The target is a metal-sulfur cluster assembly factor from Dehalococcoidia bacterium.

Target sequence: MEEITKEELVEVIRAQLQDVYDPEFGFNIIELGLVYDIQVNDGVAEITMTFTTPFCPYGPALIEQTRLKVLEIPEITDVKVNITFDPPWDPRVHASEDVKLLLGMTGITSLLAGGGEDLD

Starting binder, a nanobody: QVQLVETGGGLVQTGGSLRLSCKASGRDIILIFMGWFRQAPGKERDFVAKIGILTSKITYADSVKGRFTISRDNASNMVYLLMNNLKPEDTAVYYCAALAKDRNPGPRRLYSDYWGQGTQVTVSS

A model of the two together, with the target as the first chain:
Amino acid sequence: MEEITKEELVEVIRAQLQDVYDPEFGFNIIELGLVYDIQVNDGVAEITMTFTTPFCPYGPALIEQTRLKVLEIPEITDVKVNITFDPPWDPRVHASEDVKLLLGMTGITSLLAGGGEDLD
Amino acid sequence: QVQLVETGGGLVQTGGSLRLSCKASGRDIILIFMGWFRQAPGKERDFVAKIGILTSKITYADSVKGRFTISRDNASNMVYLLMNNLKPEDTAVYYCAALAKDRNPGPRRLYSDYWGQGTQVTVSS
């Protein structure tokens, strides 16, 4: 079996994270654009991600779900999750085209853009 | 399991163009990468191009940069290799390859490499 490259392992990690769902929006963290960076060195994955709001009540559970899903990968021995709000999450920039369409059809993007809830 | 079927190979003159196609099929699979390798007679298999399925990130071997274009069709799991300005040194068997994850994997088979049977490309002078 050929050895997986670092670049391929990053994409395996990304594929695993499609199984981690944001409980407020119901989309996975990849299609929402919540994962900003994935690095792997010597079997240690470092995931840089954000939340849909700075005071997300599901934050600790989401971090743990992310860790556990990435640890399912045989080449991964440890996972570190870094939470950042820089840049602030903006679904109009960060989310997949399919999620942008669905959010626009539900009016959620309108609330965020035109007088929606402050992210703090 | 993923099955990969290549089409589009053939004989072409120097400076010509060909478009290779690869269709990936299989149940309960998630594609991670698709791409192309080639093997000339008496040589080892060489990387040509790959595309990340989730990111659309494209990587080319230096020897084909600017002449070959990889692309994909999300709806049909098709990957294409448009080969322009072909040279005799591009003569090889071209293999489609994929890295894929089984949606319901066993612990030791989370992801695997898959290979097509190859399609011959011959560039004559």

The structures and the outcomes below are all computed, not measured, so read every statement about binding as a prediction drawn from a model.

## Variant 1: Thr55Gln

The first variant makes one change to the starting design, Thr55Gln in CDR2, and it is a poorer predicted binder. Thr55 is a small side chain resting against Arg14 of the target. Glutamine is longer and still uncharged, but the model cannot settle where it goes, so no new contacts can be read. A possible reason is that the longer, flexible side chain does not fit well beside Arg14 in this context. The starting design remains the current lead.

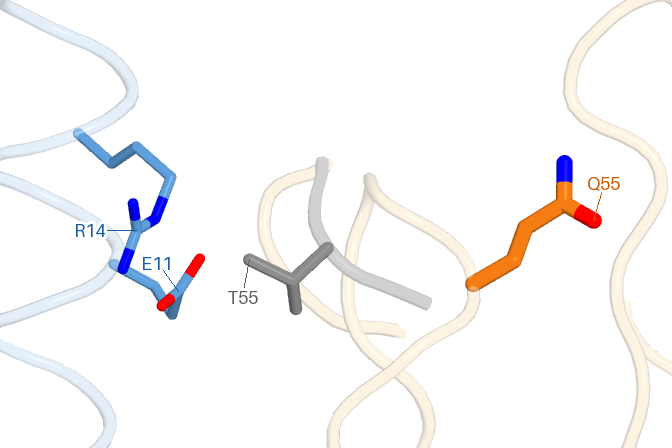
Thr55Gln laid onto the earlier design's pose, with the old side chain in gray, the new one in orange and target residues Glu11 and Arg14 in blue. Throughout, dashed lines are the polar contacts of just the one model drawn; the text counts only contacts that most of the models share.

## Variant 2: Leu110Ala + Tyr111Val

This variant trims two neighbors in CDR3, Leu110Ala + Tyr111Val, and is disfavored by the calculation. In the current lead, the binder's Leu110 lies against Gln16 and Ile73 of the target, while Tyr111 covers Ile4 and Val12 and hydrogen-bonds to Glu75. Neither replacement is placed with confidence. Both are smaller, and valine cannot make the tyrosine's side-chain hydrogen bond, so lost surface and polarity may explain the result. The two changes cannot be separated. The starting design still leads.

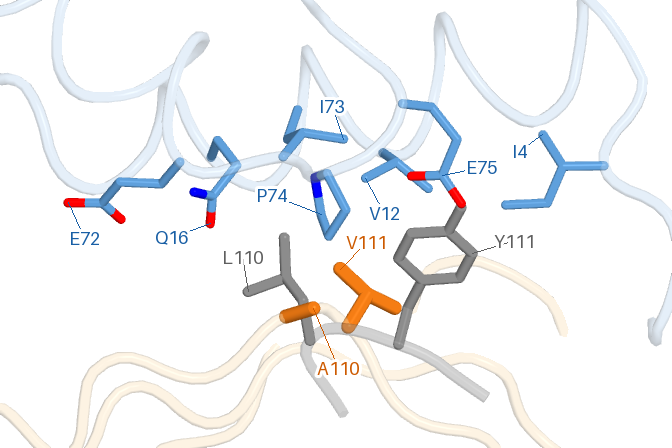
Leu110Ala and Tyr111Val, shown with target residues Ile4, Val12, Gln16, Glu72, Ile73, Pro74 and Glu75.

## Variant 3: Gly52Tyr + Thr55Gln + Leu110Pro

Three changes arrive together here, Gly52Tyr + Thr55Gln in CDR2 and Leu110Pro in CDR3, and the variant is a far better predicted binder. Gly52 has no side chain and no steady contact with the target; Tyr52 lies across Glu7, Glu8 and Glu11. Gln55 keeps the contact with Arg14, and Pro110 keeps those with Gln16 and Ile73. Elsewhere, the binder's Lys101 gains contact with Ala15 and Arg109 gains a salt bridge with Glu75, while Phe33 loses Glu11. The new aromatic surface at position 52 is a plausible contributor, but no single change can be credited. This variant becomes the current lead.

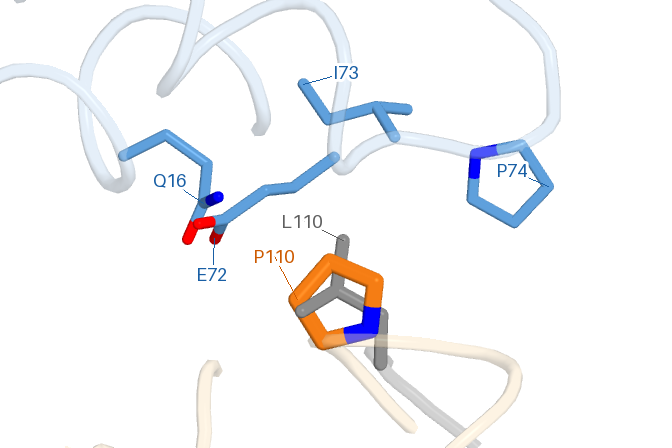
Leu110Pro, shown with target residues Gln16, Glu72, Ile73 and Pro74.

## Variant 4: Ile32Asn + Lys57Val

Ile32Asn in CDR1 and Lys57Val in CDR2 are together predicted to be strongly deleterious. In the current lead, Ile32 sits against Glu11, Val12 and Ala15 of the target, and Lys57 forms a salt bridge with Glu7. The model gives no reliable position for either new side chain. The pair puts a polar group where a greasy one sat and removes a positive charge facing an acid, and either could hurt. The lead does not change.

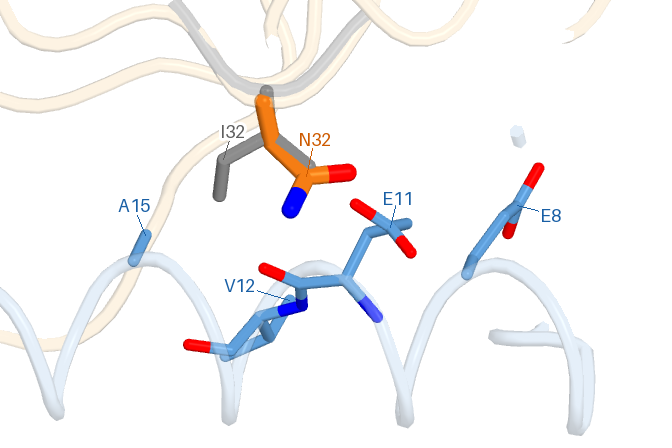
Ile32Asn laid onto the earlier design's pose, with target residues Glu8, Glu11, Val12 and Ala15.

## Variant 5: Arg109Tyr

Arg109Tyr, a single change in CDR3, is computed to be unfavorable. Arg109 rests on Pro74 of the target and forms a salt bridge with Glu75. Tyr109 keeps the Pro74 contact and hydrogen-bonds to Glu75, but it carries no positive charge. Two neighbors also loosen: Ile32 loses Ala15, and Pro110 loses both Gln16 and Ile73. Losing the charge pairing is the likeliest reason. The lead from variant 3 stands.

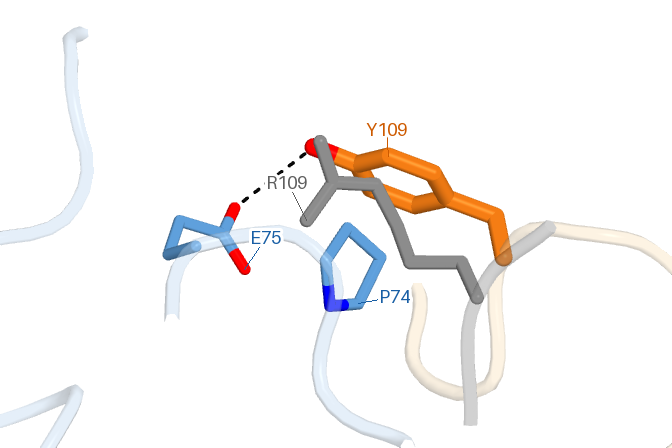
Arg109Tyr, shown with target residues Pro74 and Glu75.

## Variant 6: Leu54Phe + Lys101Arg

With Leu54Phe in CDR2 and Lys101Arg in CDR3, the variant is predicted to be neutral overall. Leu54 touches Arg14, Ala15 and Gln18 of the target; Phe54 keeps Arg14 and reaches Ile30 instead of the other two. Arg101 preserves what Lys101 does, touching Ala15 and Gln16, hydrogen-bonding to Gln16 and pairing with Asp19, though it also comes near the like-charged Lys69 of the target. Both changes conserve character, hydrophobic for hydrophobic and positive for positive, which fits the flat result. The lead is kept.

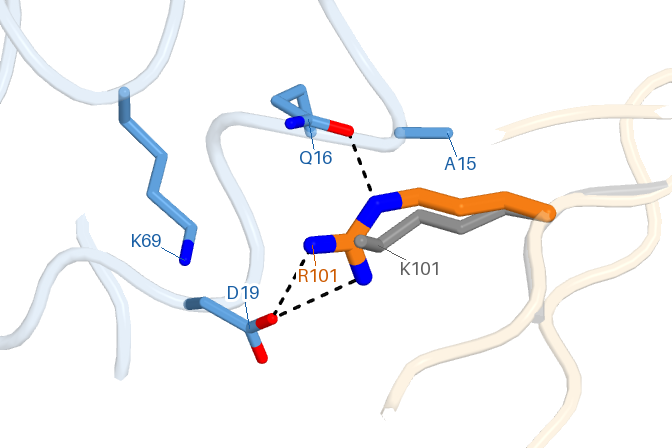
Lys101Arg, shown with target residues Ala15, Gln16, Asp19 and Lys69.

## Variant 7: Ala98Asp + Asp113Asn

Ala98Asp + Asp113Asn, both in CDR3, give a much poorer predicted binder. Before the changes, Ala98 only grazes Met1 of the target and Asp113 rests against it. Afterward, neither side chain has a dependable position. These modest contacts do not explain so large a loss. The new charge at position 98 is one suspect, but the variant does not isolate it. The lead carries on unchanged.

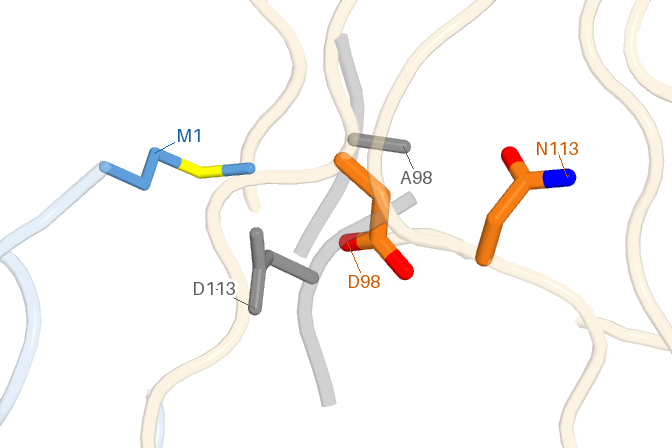
Asp113Asn and Ala98Asp laid onto the earlier design's pose, with target residue Met1.

## Variant 8: Ile30Thr + Leu54Trp + Leu99Val

This variant combines Ile30Thr in CDR1, Leu54Trp in CDR2 and Leu99Val in CDR3, and the calculation neither favors nor disfavors it. The binder's Ile30 makes only marginal contact with Ala15 and Gln18 of the target, and Thr30 keeps a trace of the latter. Trp54 holds Arg14 and spreads onto the target's Ile30, Glu31 and Ser96, giving up Ala15 and Gln18. Val99 has a weaker hold on Met1 than Leu99, and Lys101 loses Gln16. Gains from the large tryptophan may offset small losses elsewhere. The lead remains as it was.

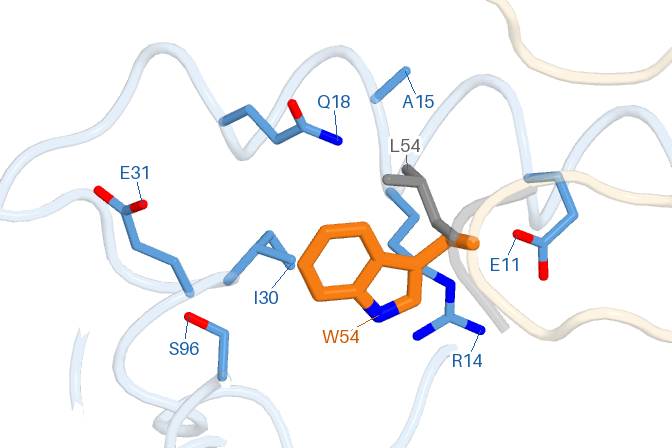
Leu54Trp, shown with target residues Glu11, Arg14, Ala15, Gln18, Ile30, Glu31 and Ser96.

## Variant 9: Ile32Lys

Ile32Lys returns to CDR1 with one change, and it is strongly disfavored by the calculation. Ile32 lies against Glu11, Val12 and Ala15 of the target. Lysine could in principle pair with Glu11, but the model finds no trustworthy placement for it. The likely cost is a charged group set among the nonpolar Val12 and Ala15. Because nothing else changes, the predicted loss belongs to this position. The lead is retained.

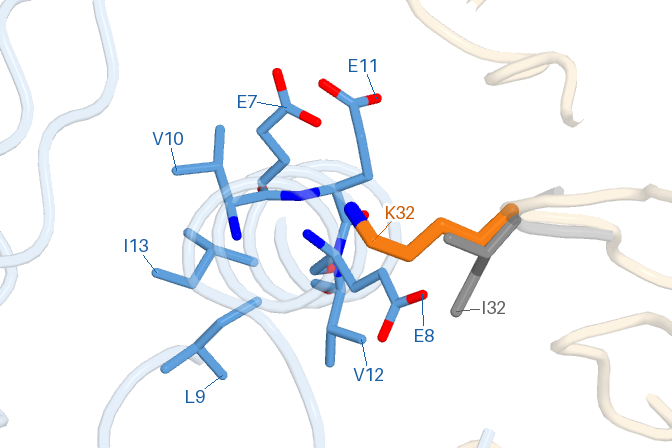
Ile32Lys laid onto the earlier design's pose, with target residues Glu7, Glu8, Leu9, Val10, Glu11, Val12 and Ile13.

## Variant 10: Ile30Ala + Ile32Leu

Ile30Ala + Ile32Leu, both in CDR1, are together computed to be highly unfavorable. Ile30 has only slight contact with the target's Ala15 and Gln18, whereas Ile32 sits firmly on Glu11, Val12 and Ala15. Neither new side chain can be located with confidence. Leucine is as greasy as isoleucine and about the same size, so hydrophobicity alone does not account for the drop; side-chain shape at position 32 may matter, but the pair leaves this open. The lead holds.

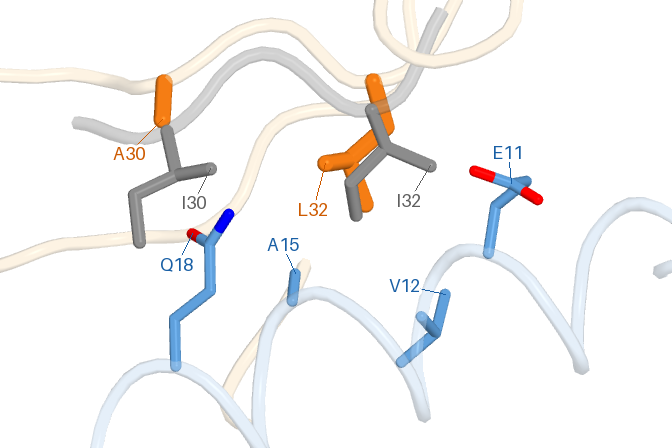
Ile32Leu and Ile30Ala, shown with target residues Glu11, Val12, Ala15 and Gln18.

## Variant 11: Asp113Tyr

Asp113Tyr is a single change in CDR3, and the variant is a better predicted binder. Asp113 touches only Met1 of the target. Tyr113 instead lies against Glu2 and Glu8 and hydrogen-bonds to Glu8, and the neighboring Leu99 now also meets Glu8. Replacing an acid close to target acids with a neutral side chain is a reasonable explanation. The variant becomes the current lead, so Tyr113 is carried forward.

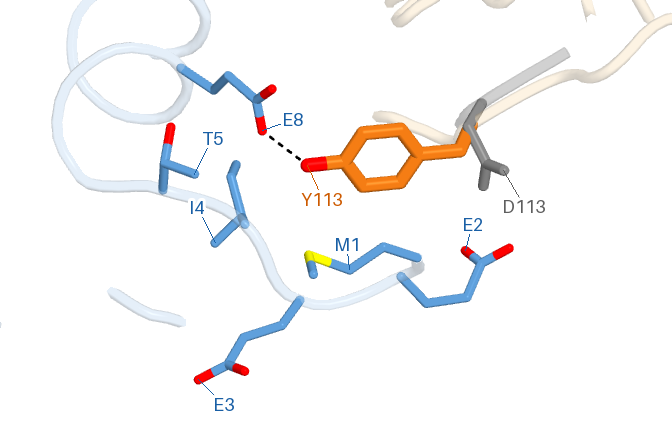
Asp113Tyr, shown with target residues Met1, Glu2, Glu3, Ile4, Thr5 and Glu8.

## Variant 12: Phe33Tyr + Pro107Ser

Phe33Tyr in CDR1 and Pro107Ser in CDR3 are jointly predicted to be beneficial. The listed contacts hardly move: residue 33 rests on Glu8 of the target before and after, and residue 107 has no steady contact either way. The contacts therefore do not explain the gain. Tyrosine's added polarity beside an acid may help, but the serine could equally be responsible. Both changes enter the current lead.

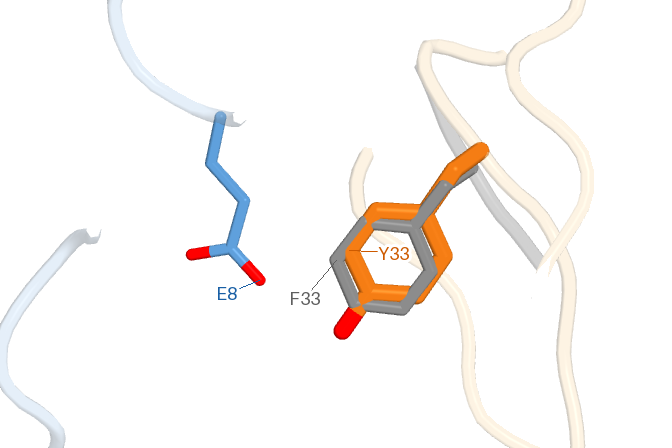
Phe33Tyr, shown with target residue Glu8.

## Variant 13: Leu31Pro + Tyr52Ala + Pro110Leu

Here Leu31Pro in CDR1, Tyr52Ala in CDR2 and Pro110Leu in CDR3 are combined, and the result is a far poorer predicted binder. Tyr52 hydrogen-bonds to Glu7 of the target and covers Glu7, Glu8 and Glu11; Ala52 reaches only Glu11. Leu110 touches Gln16 and Ile73 just as Pro110 does, and residue 31 has no steady contact in either form. Tyr33 gains Glu11, while Lys101 loses Ala15 and Arg109 loses Pro74. The shrunken side chain at position 52 is the clearest visible loss, though the other two changes may share the blame. The lead from variant 12 stays.

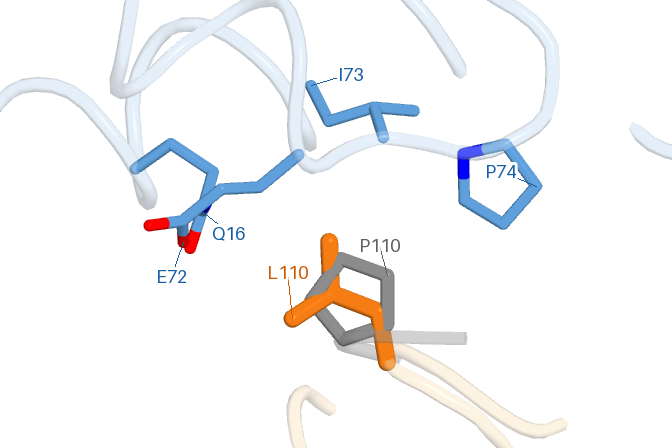
Pro110Leu, shown with target residues Gln16, Glu72, Ile73 and Pro74.

## Variant 14: Lys101Arg + Tyr111Asp

Lys101Arg + Tyr111Asp, both in CDR3, are together predicted to be severely deleterious. Lys101 hydrogen-bonds to the backbone of the target's Ala15, touches that residue and pairs with Asp19. Tyr111 covers Ile4, Val12 and Glu75 and hydrogen-bonds to Glu75. Neither replacement has a clear position. Lys101Arg is also part of the neutral variant 6, so suspicion falls on Tyr111Asp, which trades an aromatic ring for a negative charge near Glu75. The lead is unaltered.

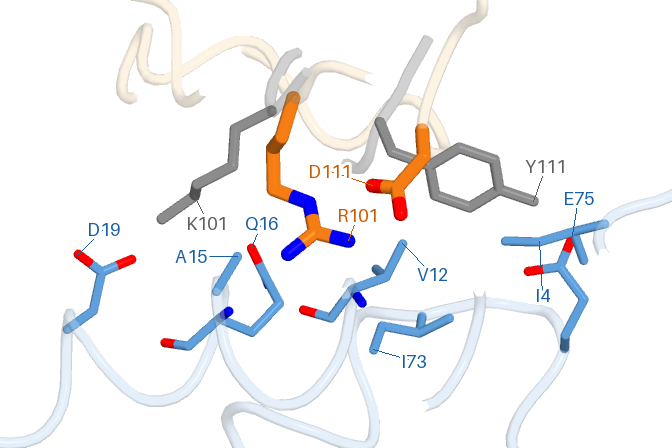
Lys101Arg and Tyr111Asp laid onto the earlier design's pose, with target residues Ile4, Val12, Ala15, Gln16, Asp19, Ile73 and Glu75.

## Variant 15: Tyr113Ser

Tyr113Ser, a lone change in CDR3, is predicted to be neutral. Tyr113 touches Glu2 and Glu8 of the target and hydrogen-bonds to Glu8; Ser113 has no steady contact, and Leu99 lets go of Glu8 as well. Those contacts thus seem to add little to the prediction. Like tyrosine, serine is uncharged, which fits the idea that removing Asp113 matters more than what replaces it. The lead keeps Tyr113.

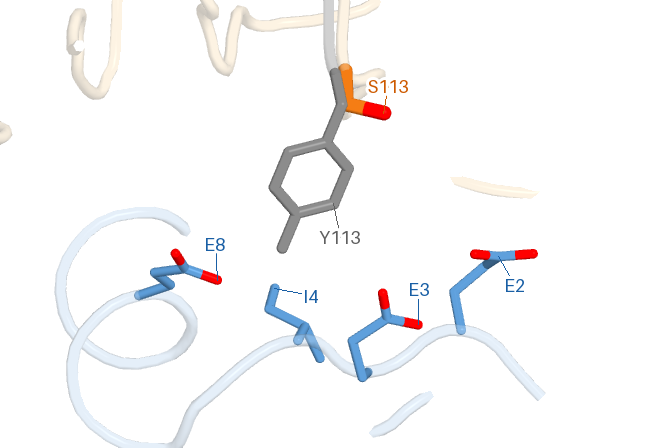
Tyr113Ser, shown with target residues Glu2, Glu3, Ile4 and Glu8.

## Variant 16: Tyr33Lys + Leu54Gln + Tyr111Ile

Tyr33Lys in CDR1, Leu54Gln in CDR2 and Tyr111Ile in CDR3 together are heavily disfavored by the calculation. Lys33 gains a salt bridge with Glu8 of the target, but Lys50 loses its own with the same residue. Gln54 keeps Arg14 and drops Ala15 and Gln18. Ile111 keeps only Val12, losing Ile4 and everything at Glu75. Ile30 gains Gln18 and Arg103 pairs with Asp19, while Tyr52 loses its hydrogen bond to Glu7 and Lys101 loses Ala15. The new charge pairs apparently do not repay the lost contacts, and no one change can be singled out. The lead is unchanged.

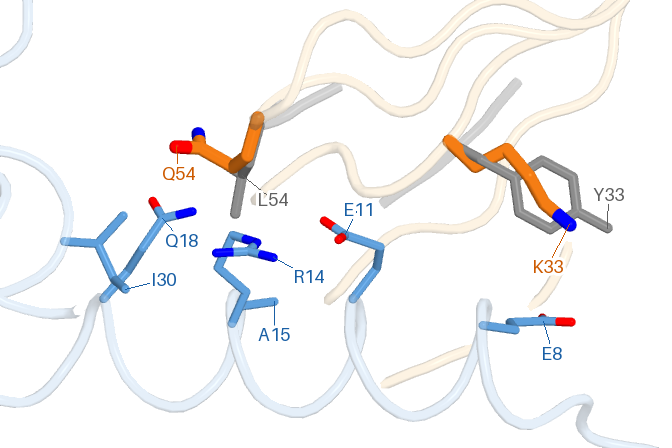
Leu54Gln and Tyr33Lys, shown with target residues Glu8, Glu11, Arg14, Ala15, Gln18 and Ile30.

## The final design

The best design overall is variant 12, a far better predicted binder than the start. It carries Phe33Tyr, Gly52Tyr, Thr55Gln, Pro107Ser, Leu110Pro and Asp113Tyr.

Final binder sequence: QVQLVETGGGLVQTGGSLRLSCKASGRDIILIYMGWFRQAPGKERDFVAKIYILQSKITYADSVKGRFTISRDNASNMVYLLMNNLKPEDTAVYYCAALAKDRNPGSRRPYSYYWGQGTQVTVSS

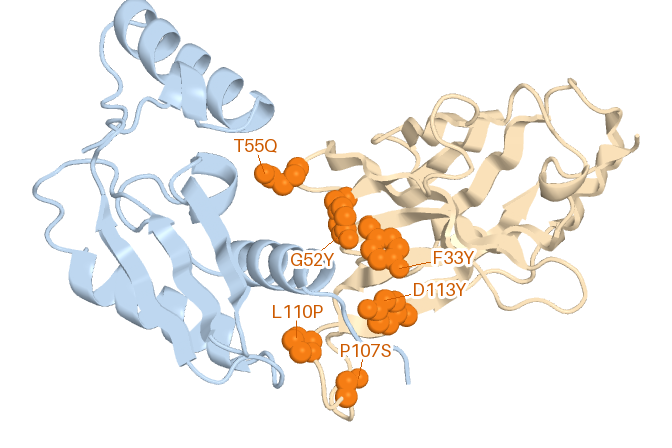
The whole final complex, with the target in pale blue, the binder in pale orange and the side chains that differ from the start as orange spheres.

## What this target wants from a binder

The modeled site is a largely acidic helical surface with small nonpolar patches, and the predictions favor a binder that answers both features.

At position 32, they favor isoleucine against Val12 and Ala15. Lysine alone is strongly unfavorable there, and asparagine and leucine both appear in poor combinations. Position 111 favors tyrosine, which joins nonpolar contact to a hydrogen bond with Glu75; valine, aspartate and isoleucine all occur in disfavored variants, though never alone. Position 52 appears to favor tyrosine over glycine or alanine, again only from combined changes.

Positive charge suits the acids. Arginine at 109, facing Glu75, is the best supported case, since tyrosine alone is poorer. Lysine at 101 faces Asp19, and arginine seems tolerated there. Lysines 50 and 57 pair with Glu8 and Glu7, but neither has been tested alone.

Position 54 accepts leucine, phenylalanine or tryptophan in neutral combinations, so a hydrophobic side chain seems enough. At 113, tyrosine is better than aspartate and serine matches it, so the lesson is to avoid the acid rather than to require the ring. The benefits of Gln55, Pro110, Tyr33 and Ser107 remain unassigned; Gln55 is even unfavorable alone in the starting design.

What the predictions disfavor most clearly is charge at position 32 and loss of charge at 109. They also advise caution with new acids in CDR3, where both variants that add one fare badly.